Q: A tyrosine on a loop marks the site on this target, a DUF4136 domain-containing protein from Flavobacteriaceae. The target sequence is: MKRLFAFASFIFLMLLTSCGGPKAYFDYDQNISFNQFQSFNFYPEMDSGLNQLDEERLKKALTVKLQEEGYTLTEIPDFKINFYTEIFKKQNNNTIGIGVGGGAGAVGGGVSSGVPLGTSKVYMSVTLEFANAIDNELYWQAVVEHKIKENATPEERMLFFTEIVNEALENYPPEE

The starting minibinder, 64 residues long, is: SEREYRIRVLREYLELIEKWLRRAERKLKKEGPISEKAREFYLMMKRKYEERYAKFAKELEELL

Here is the predicted structure of the unmutated complex.
């Protein structure tokens, strides 16, 4: 019984080391106190690159997560949230050039796709920005890349944005 | 009006980007050596923000 339990514990630990989820990159202002930011809202009329339904899904995911962490949505916030997105393709974790949206992280502009079918994966890059509402200055940002599921249901699209938000906010506020 | 509101929104976005670009340029030039990974991140983000700045600036010009 102890050998079976030890073996099961080892397998469980290996599952915890999975590396297939979204990837995030962060930058932030090291000279501020993050506890001054307790209430939030969104910048108006965002040019997010998302259709209206997906933009609302991302807003909802952000709102739910931030409220769970104790932040308050208000009309006169401490910080404002902006986001924008880009689509790009990868082949076996190598970024390949496609003509999907200007400025994609894969390859700059205009590169035609000559990639064989069935080996390319489509990703969304979400840039998330928190700015001080008083002086309009960015103090924290994250870039999250996540694989897109083709023909996702509304529920799967909601889960997709929830996973992006969870990854982005895992380290917000940053440690001292 | 809607036009006047959009003008204010665009100016807010342009200011946000401009402040970030100023800070990024300072980090690339004056704060001593940075890691290659950090440099690549700032160059990537700088390119993204320059593109967005140009887009918003063009829209603003058309509204003025």
């Amino acid at each position: 019984m102890k050998r079976l339990f030890a073996f099961a514990s080892f397998i469980f630990l290996m599952l915890l080391t999975s590396c297939g989820g979204p990837k995030a990159y962060f930058d932030y202002d090291q000279n501020i106190s993050f506890n001054q930011f307790q209430s939030f809202n969104f910048y108006p009329e965002m040019d997010s690159g998302l259709n209206q339904l997906d933009e609302e899904r991302l807003k909802k995911a952000l709102t739910v997560k931030l409220q769970e962490e104790g932040y308050t949505l208000t009309e006169i916030p401490d910080f404002k949230i902006n986001f924008y997105t880009e689509i790009f393709k990868k082949q076996n974790n190598n970024t390949i050039g496609i003509g999907v949206g200007g400025g994609a992280g894969a390859v700059g502009g205009g590169v035609s796709s000559g990639v064989p079918l069935g080996t390319s994966k489509v990703y969304m890059s979400v840039t998330l920005e928190f700015a001080n509402a008083i002086d309009n200055e960015l103090y924290w940002q994250a870039v999250v890349e996540h694989k897109i599921k083709e023909n996702a249901t509304p529920e799967e699209r909601m889960l997709f944005f929830t996973e992006i938000v969870n990854e982005a906010l895992e380290n917000y506020p940053p440690e001292e | 009006s809607e036009r006047e509101y959009r003008i204010r929104v665009l100016r807010e976005y342009l200011e946000l980007i401009e402040k970030w670009l100023r800070r990024a340029e300072r980090k690339l030039k004056k704060e001593g050596p940075i890691s290659e990974k950090a440099r690549e991140f700032y160059l990537m983000m700088k390119r993204k923000y320059e593109e967005r700045y140009a887009k918003f600036a063009k829209e603003l010009e058309e509204l003025l």

How does the binder meet that tyrosine?

A: It is target Y43, and the binder's first helix lies against it and nearby loops, while the second helix crosses the target's strands. Every structure and outcome here is computed, and none is measured.

Q: Binder Y49, in helix 2, rests against target Y84 and E129 and hydrogen-bonds to E129 and Q141. With Y49N, would the binder hold on more firmly?

A: No, it is predicted to hold about as firmly, so the starting design remains the current lead. The shorter asparagine only grazes target Y84 and E129, while binder Y13 picks up target M46. The tyrosine's hydrogen bonds appear dispensable in this setting.

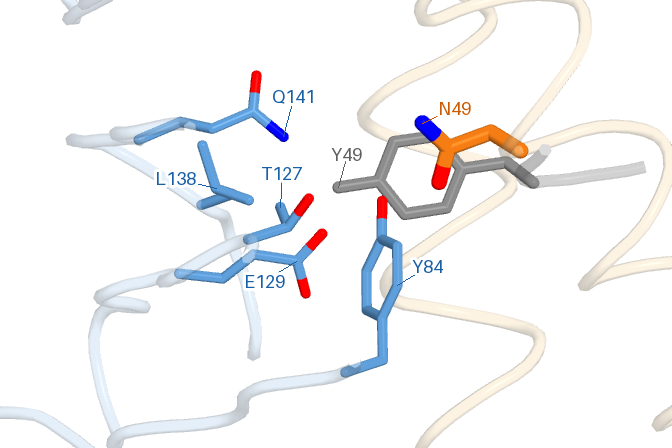
Y49N near target Y84, E129 and Q141, with the old side chain gray, the new one orange and target residues blue. Dashes in these pictures mark polar contacts in a single prediction; only those that persist from model to model count as bonds in the text.

Q: Binder R6, in helix 1, forms a salt bridge with target E45 and bonds to its backbone. Binder K55, in helix 2, pairs with target D47. Might R6E with K55R bind more poorly?

A: Yes, far poorer binding is expected, and no reliable pose emerges. A glutamate facing target E45 could be repelled, but this mutant cannot separate the two mutations.

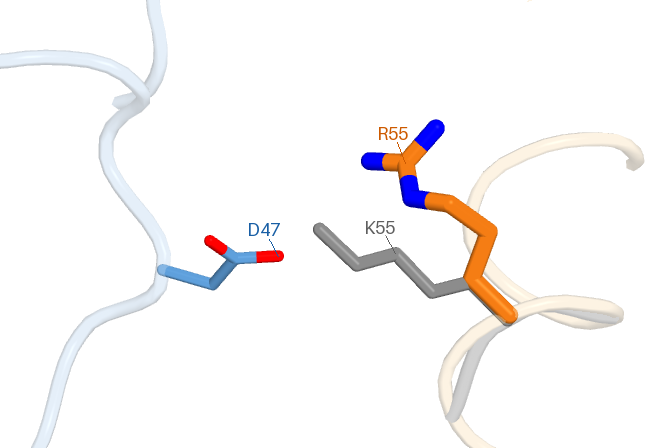
K55R near target D47, with the mutant laid onto the earlier pose.

Q: Binder L16, in helix 1, nestles among target Y43, N136, E137 and L138. Is L16E a poorer binder than the current lead?

A: Yes, a much poorer one in the prediction, with no convincing placement on the target. Burying a negative charge in this partly nonpolar patch, beside target E137, is probably costly.

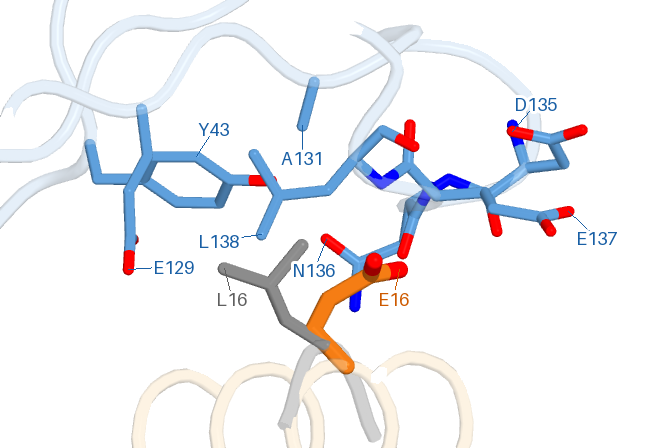
L16E laid onto the earlier pose, near target Y43, N136, E137 and L138.

Q: Back at binder Y49, which meets target Y84, E129 and Q141, would Y49F give a firmer hold?

A: No, the predicted hold is far weaker, and the pose is uncertain. Lost hydrogen bonds alone cannot explain this, since Y49N loses them too. Perhaps target E129 tolerates a polar neighbor better than a wholly nonpolar ring.

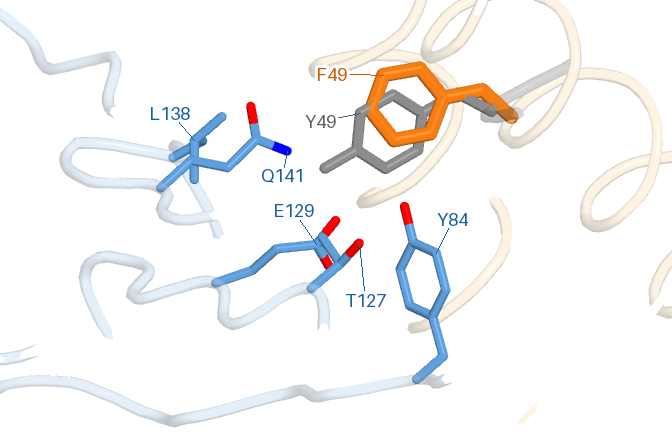
Y49F near target Y84, E129 and Q141.

Q: Binder R23, in helix 1, hydrogen-bonds to the backbone of target L138. Might R23W be expected to bind more poorly?

A: Yes, much poorer binding is expected. Tryptophan lies against target D27, L138 and Q141 but makes no hydrogen bond, and binder Y5, V9 and E12 lose their packing with target P44 or Y43. Fitting the large ring may disturb the rest of the helix.

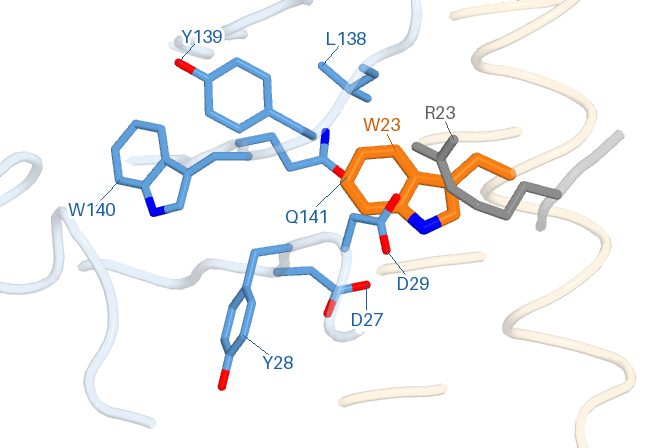
R23W near target D27, L138 and Q141.

Q: Binder K19, in helix 1, bonds to the backbone of target D135 and touches E137. Binder R52, in helix 2, bonds to the backbone of target D47 and leans on Y84. Is K19R with R52A a poorer binder?

A: Yes, it is computed to be far poorer, without a dependable pose. Alanine would give up most of the reach toward target Y84, but either mutation could be responsible.

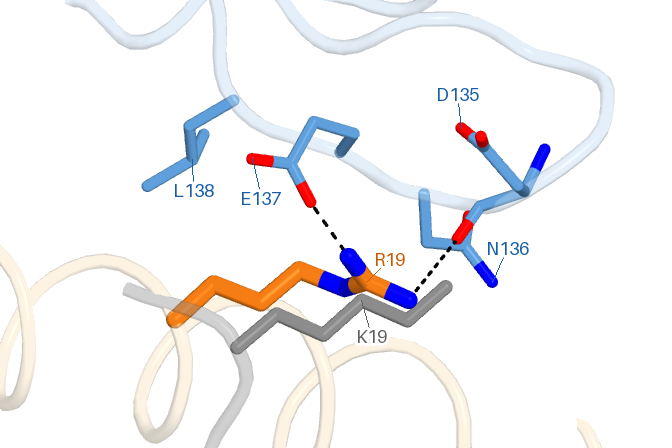
K19R near target D135, N136, E137 and L138.

Q: Would R52K alone, at that same contact with target D47 and Y84, make the binder hold more firmly?

A: No, the modelled hold is about the same, and the current lead stays. Lysine still lies against target Y84 but drops the bond to D47. That suggests a long, positive side chain is enough here.

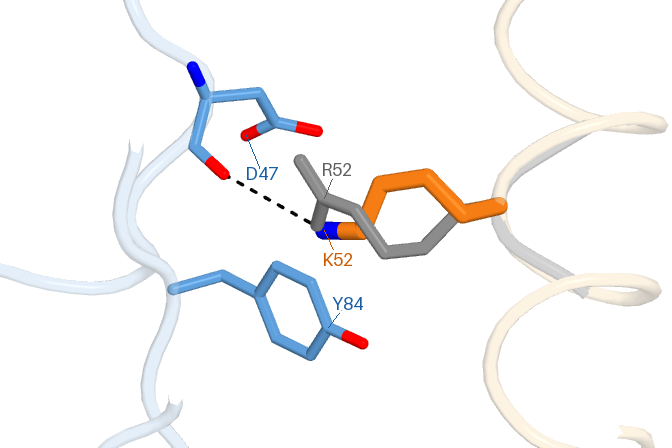
R52K near target D47 and Y84, with the old binder laid onto the new pose.

Q: Might R23F, replacing the binder arginine that bonds to target L138, weaken binding?

A: Yes, far weaker binding is expected, and no trustworthy pose appears. Phenylalanine's side chain cannot supply that hydrogen bond. Together with R23W, this hints that ring packing alone does not replace a polar contact here.

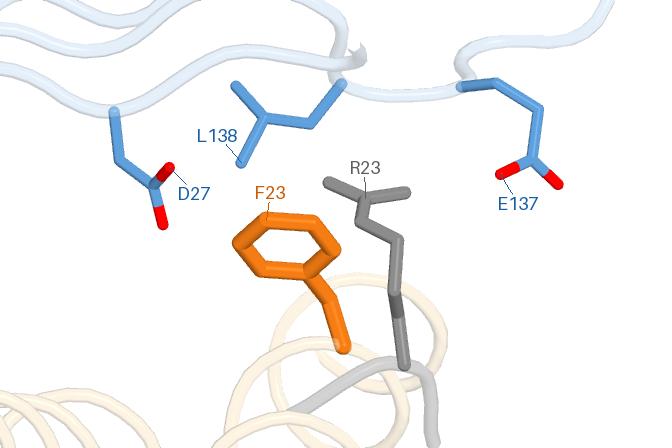
R23F near target D27, E137 and L138.

Q: Is L16Q, where the binder's leucine fits against target Y43 and N136 through L138, a poorer binder than the current lead?

A: Yes, it is predicted to be much poorer. Glutamine hydrogen-bonds to target Y43, but the leucine's packing disappears, as do the bonds from binder E12 and E15 to target N136. Even without a charge, a polar group seems ill suited to this patch.

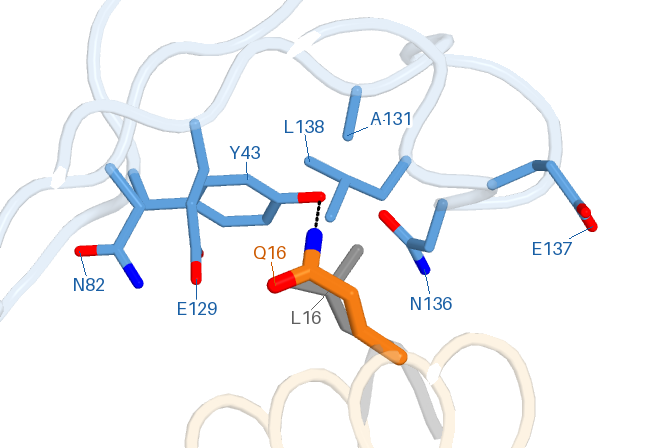
L16Q near target Y43, N136, E137 and L138.

Q: Binder V9, in helix 1, sits against target P44. With V9W, would the binder hold on more firmly?

A: No, far less firmly, by prediction. Tryptophan touches target Y43 and P44 and bonds to the P44 backbone, while binder Y13 loses its own contacts with both and turns to target E129. The ring probably displaces a useful neighbor.

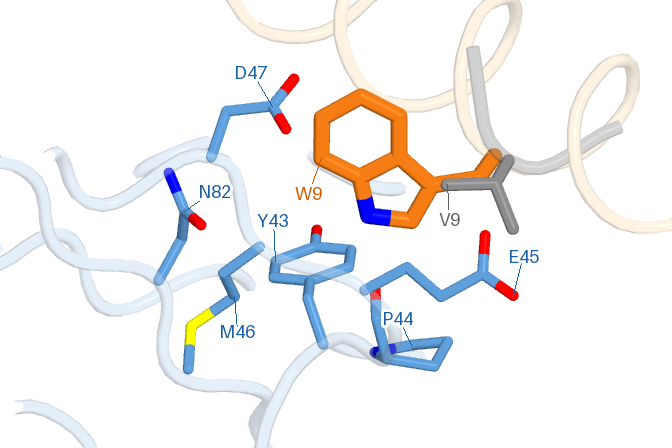
V9W near target Y43, P44 and E45.

Q: Might V9K, at the same contact with target P44, be expected to bind more poorly?

A: No, it is expected to bind better, and it becomes the current lead. Lysine only brushes target P44, but the pose shifts. Binder W20 gains target Y43, binder Y13 gains target M46, and binder K19 forms a salt bridge with target E137. Binder Y5 and R6 give up contacts with target P44 and E45. The benefit probably comes from this reseating, since the lysine itself touches so little.

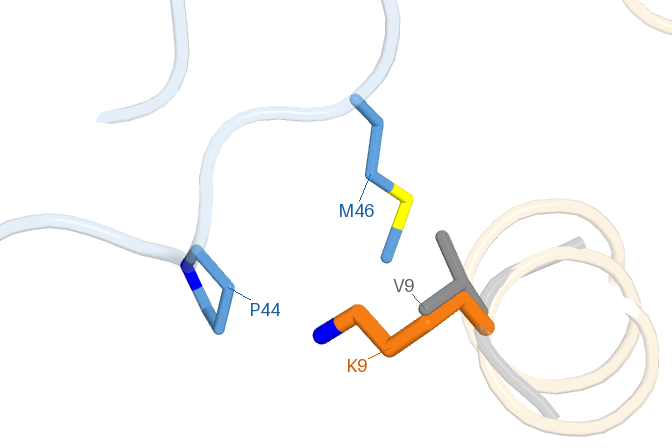
V9K near target P44 and M46, with the old binder laid onto the new pose.

Q: With V9K carried forward, binder K48 in helix 2 pairs with target E86 and touches V143. Is K48R a poorer binder?

A: Yes, a far poorer one in the computation. Arginine keeps the salt bridge, lies against target Y84 and E86, and bonds to S125 and T127. However, binder F41 leaves target F26 and D27 for V143, and binder K27 switches from target D29 to D27. Those changes may outweigh the local gains, though the contacts give no clear explanation.

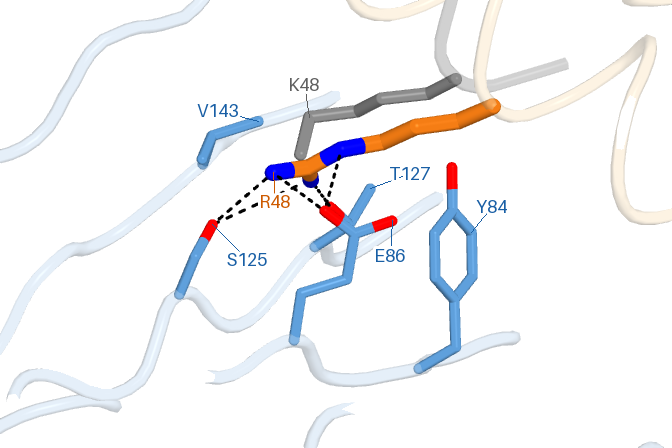
K48R near target Y84, E86, S125, T127 and V143.

Q: Binder W20, in helix 1, contacts target Y43, N82, E129 and L138 and bonds to the N136 backbone. Would W20T tighten the hold?

A: No, the predicted hold is much looser, with no settled pose. Threonine is probably too small to span the surface that the indole ring covers between the target's loops and strands.

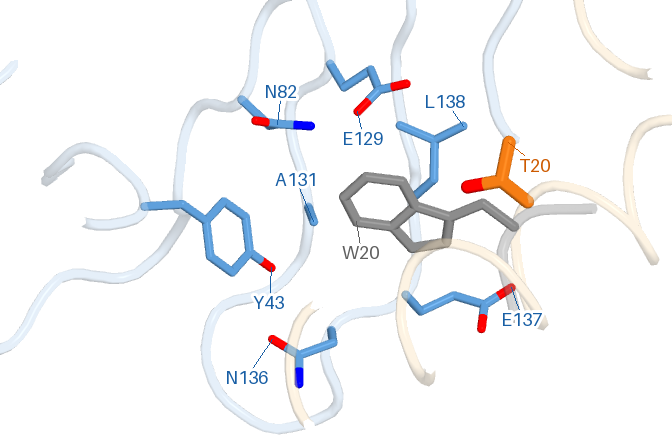
W20T near target Y43, N82, E129, N136 and L138.

Q: Binder L16 now rests on target Y43 and N136. Might L16N bind more poorly?

A: Yes, far poorer binding is expected, and its placement is unreliable. Asparagine joins glutamate and glutamine in suggesting that this position needs nonpolar packing.

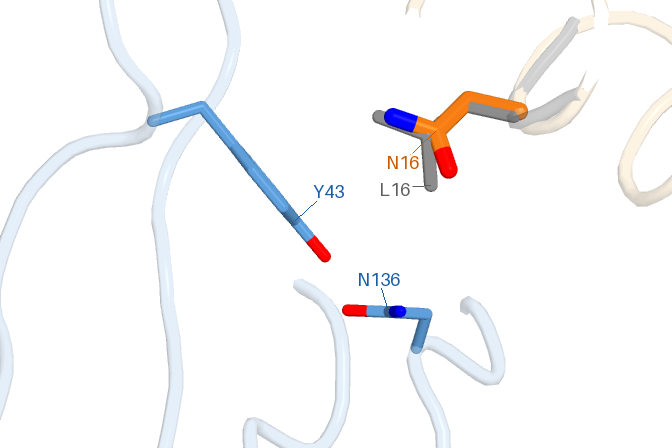
L16N laid onto the earlier pose, near target Y43 and N136.

Q: Binder E31, at the end of helix 1, has no lasting contact with the target. Is E31Y a poorer binder than the current lead?

A: No, it is predicted to be better, and E31Y joins V9K in the current lead. The tyrosine meets target F7. Binder R23 gains a salt bridge to target D27, and binder K55 and F56 gain packing with target D47 and M46, respectively. Target F7 lies in a hydrophobic stretch near the start of the chain, outside the main site, so that contact deserves caution. Removing a negative charge near the target's acidic loop may also help.

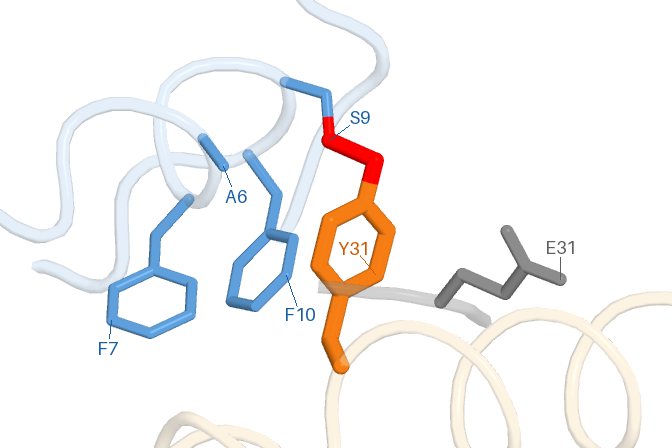
E31Y near target A6, F7, S9 and F10, with the old binder laid onto the new pose.

Q: Binder R23 now pairs with target D27 and D29, touches L138, and bonds to Q141 and the L138 backbone. Its helix neighbor, binder A24, makes no consistent contact. Would R23Y with A24Q hold more firmly?

A: Yes, a firmer hold is predicted, and both mutations enter the current lead. Binder Y23 lies against target D27 and L138 and hydrogen-bonds to D27, while binder Q24 bonds to target Q141. The pose shifts, bringing binder Y5 to target E45 and binder Y13 to target D47, and binder Y49 loses its bond to target Q141. The pair may share out the arginine's polar duties, which R23W and R23F could not cover. Neither mutation is isolated, though, and the rest of the binder has changed since those mutants.

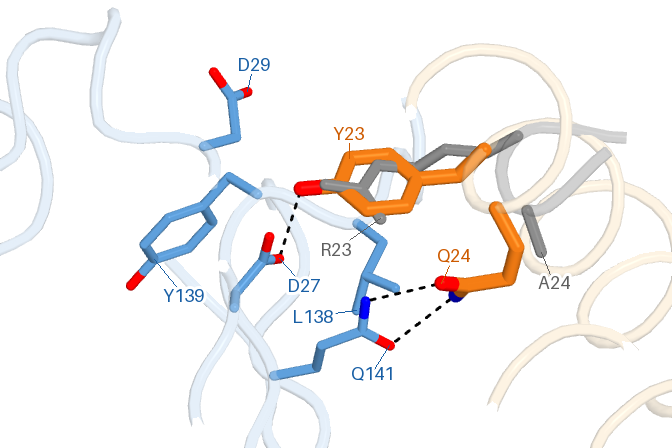
R23Y and A24Q near target D27, D29, L138 and Q141.

Q: Binder A38, in helix 2, sits against target Y28. Might A38S be expected to bind more poorly?

A: Yes, much poorer binding is expected. Serine keeps no steady contact, and binder Y23, K27 and Y31 lose contacts with target D27 or D29. A hydroxyl probably fits badly where a methyl meets the aromatic ring, loosening the fit along that loop.

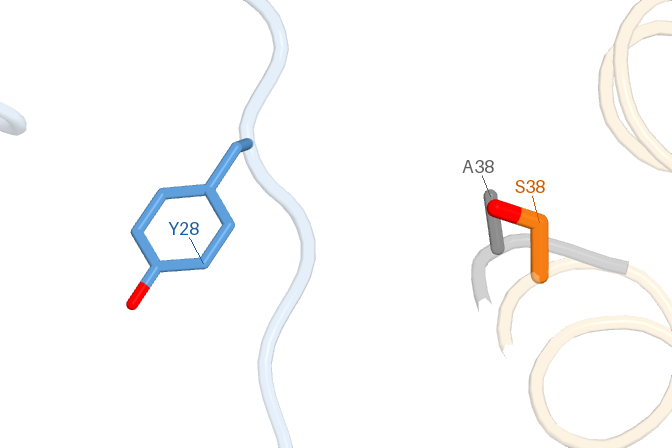
A38S near target Y28.

Q: Which design comes out best overall?

A: The one carrying V9K, R23Y, A24Q and E31Y. It is predicted to bind far better than the start, and its interface is modelled with confidence. Its sequence is: SEREYRIRKLREYLELIEKWLRYQERKLKKYGPISEKAREFYLMMKRKYEERYAKFAKELEELL

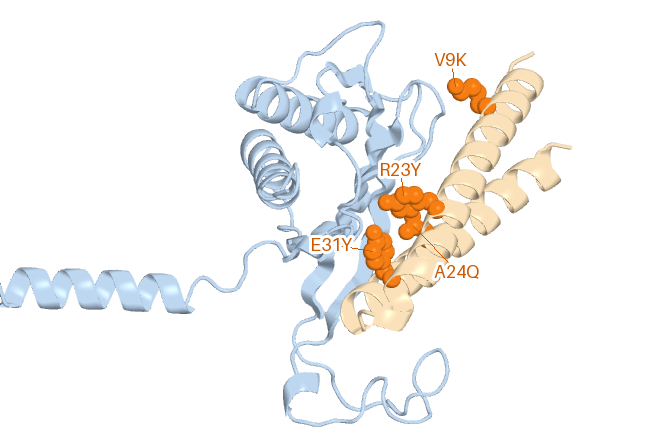
The whole final complex, with the target pale blue, the binder pale orange and side chains that differ from the start as orange spheres.

Q: What does this target want from a binder?

A: The predictions favor a nonpolar center, with binder L16 against target Y43 and N136, and the large W20 reaching from target Y43 to L138. They also favor a close fit around target Y28, supplied by the small binder A38 and the rings of F41 and Y42.

Around these, the target's acidic residues appear to suit hydrogen-bond donors and positive charges. Binder Y23 bonds to target D27, and binder Y31 ends up bonding to target D29 instead of touching F7. Binder K19, K27 and K48 pair with target E137, D29 and E86, respectively. Binder Y23 is supported only together with Q24, and K9 seems to help through the overall pose. In the starting design, binder position 52 accepts arginine or lysine, and position 49 accepts tyrosine or asparagine.

The predictions disfavor polar replacements for binder L16 or A38, shrinking W20 to threonine, phenylalanine at 49, and rings that make no hydrogen bond at 23. They also disfavor tryptophan at binder position 9 and arginine at 48, where a larger side chain gains contacts of its own while other binder residues lose theirs.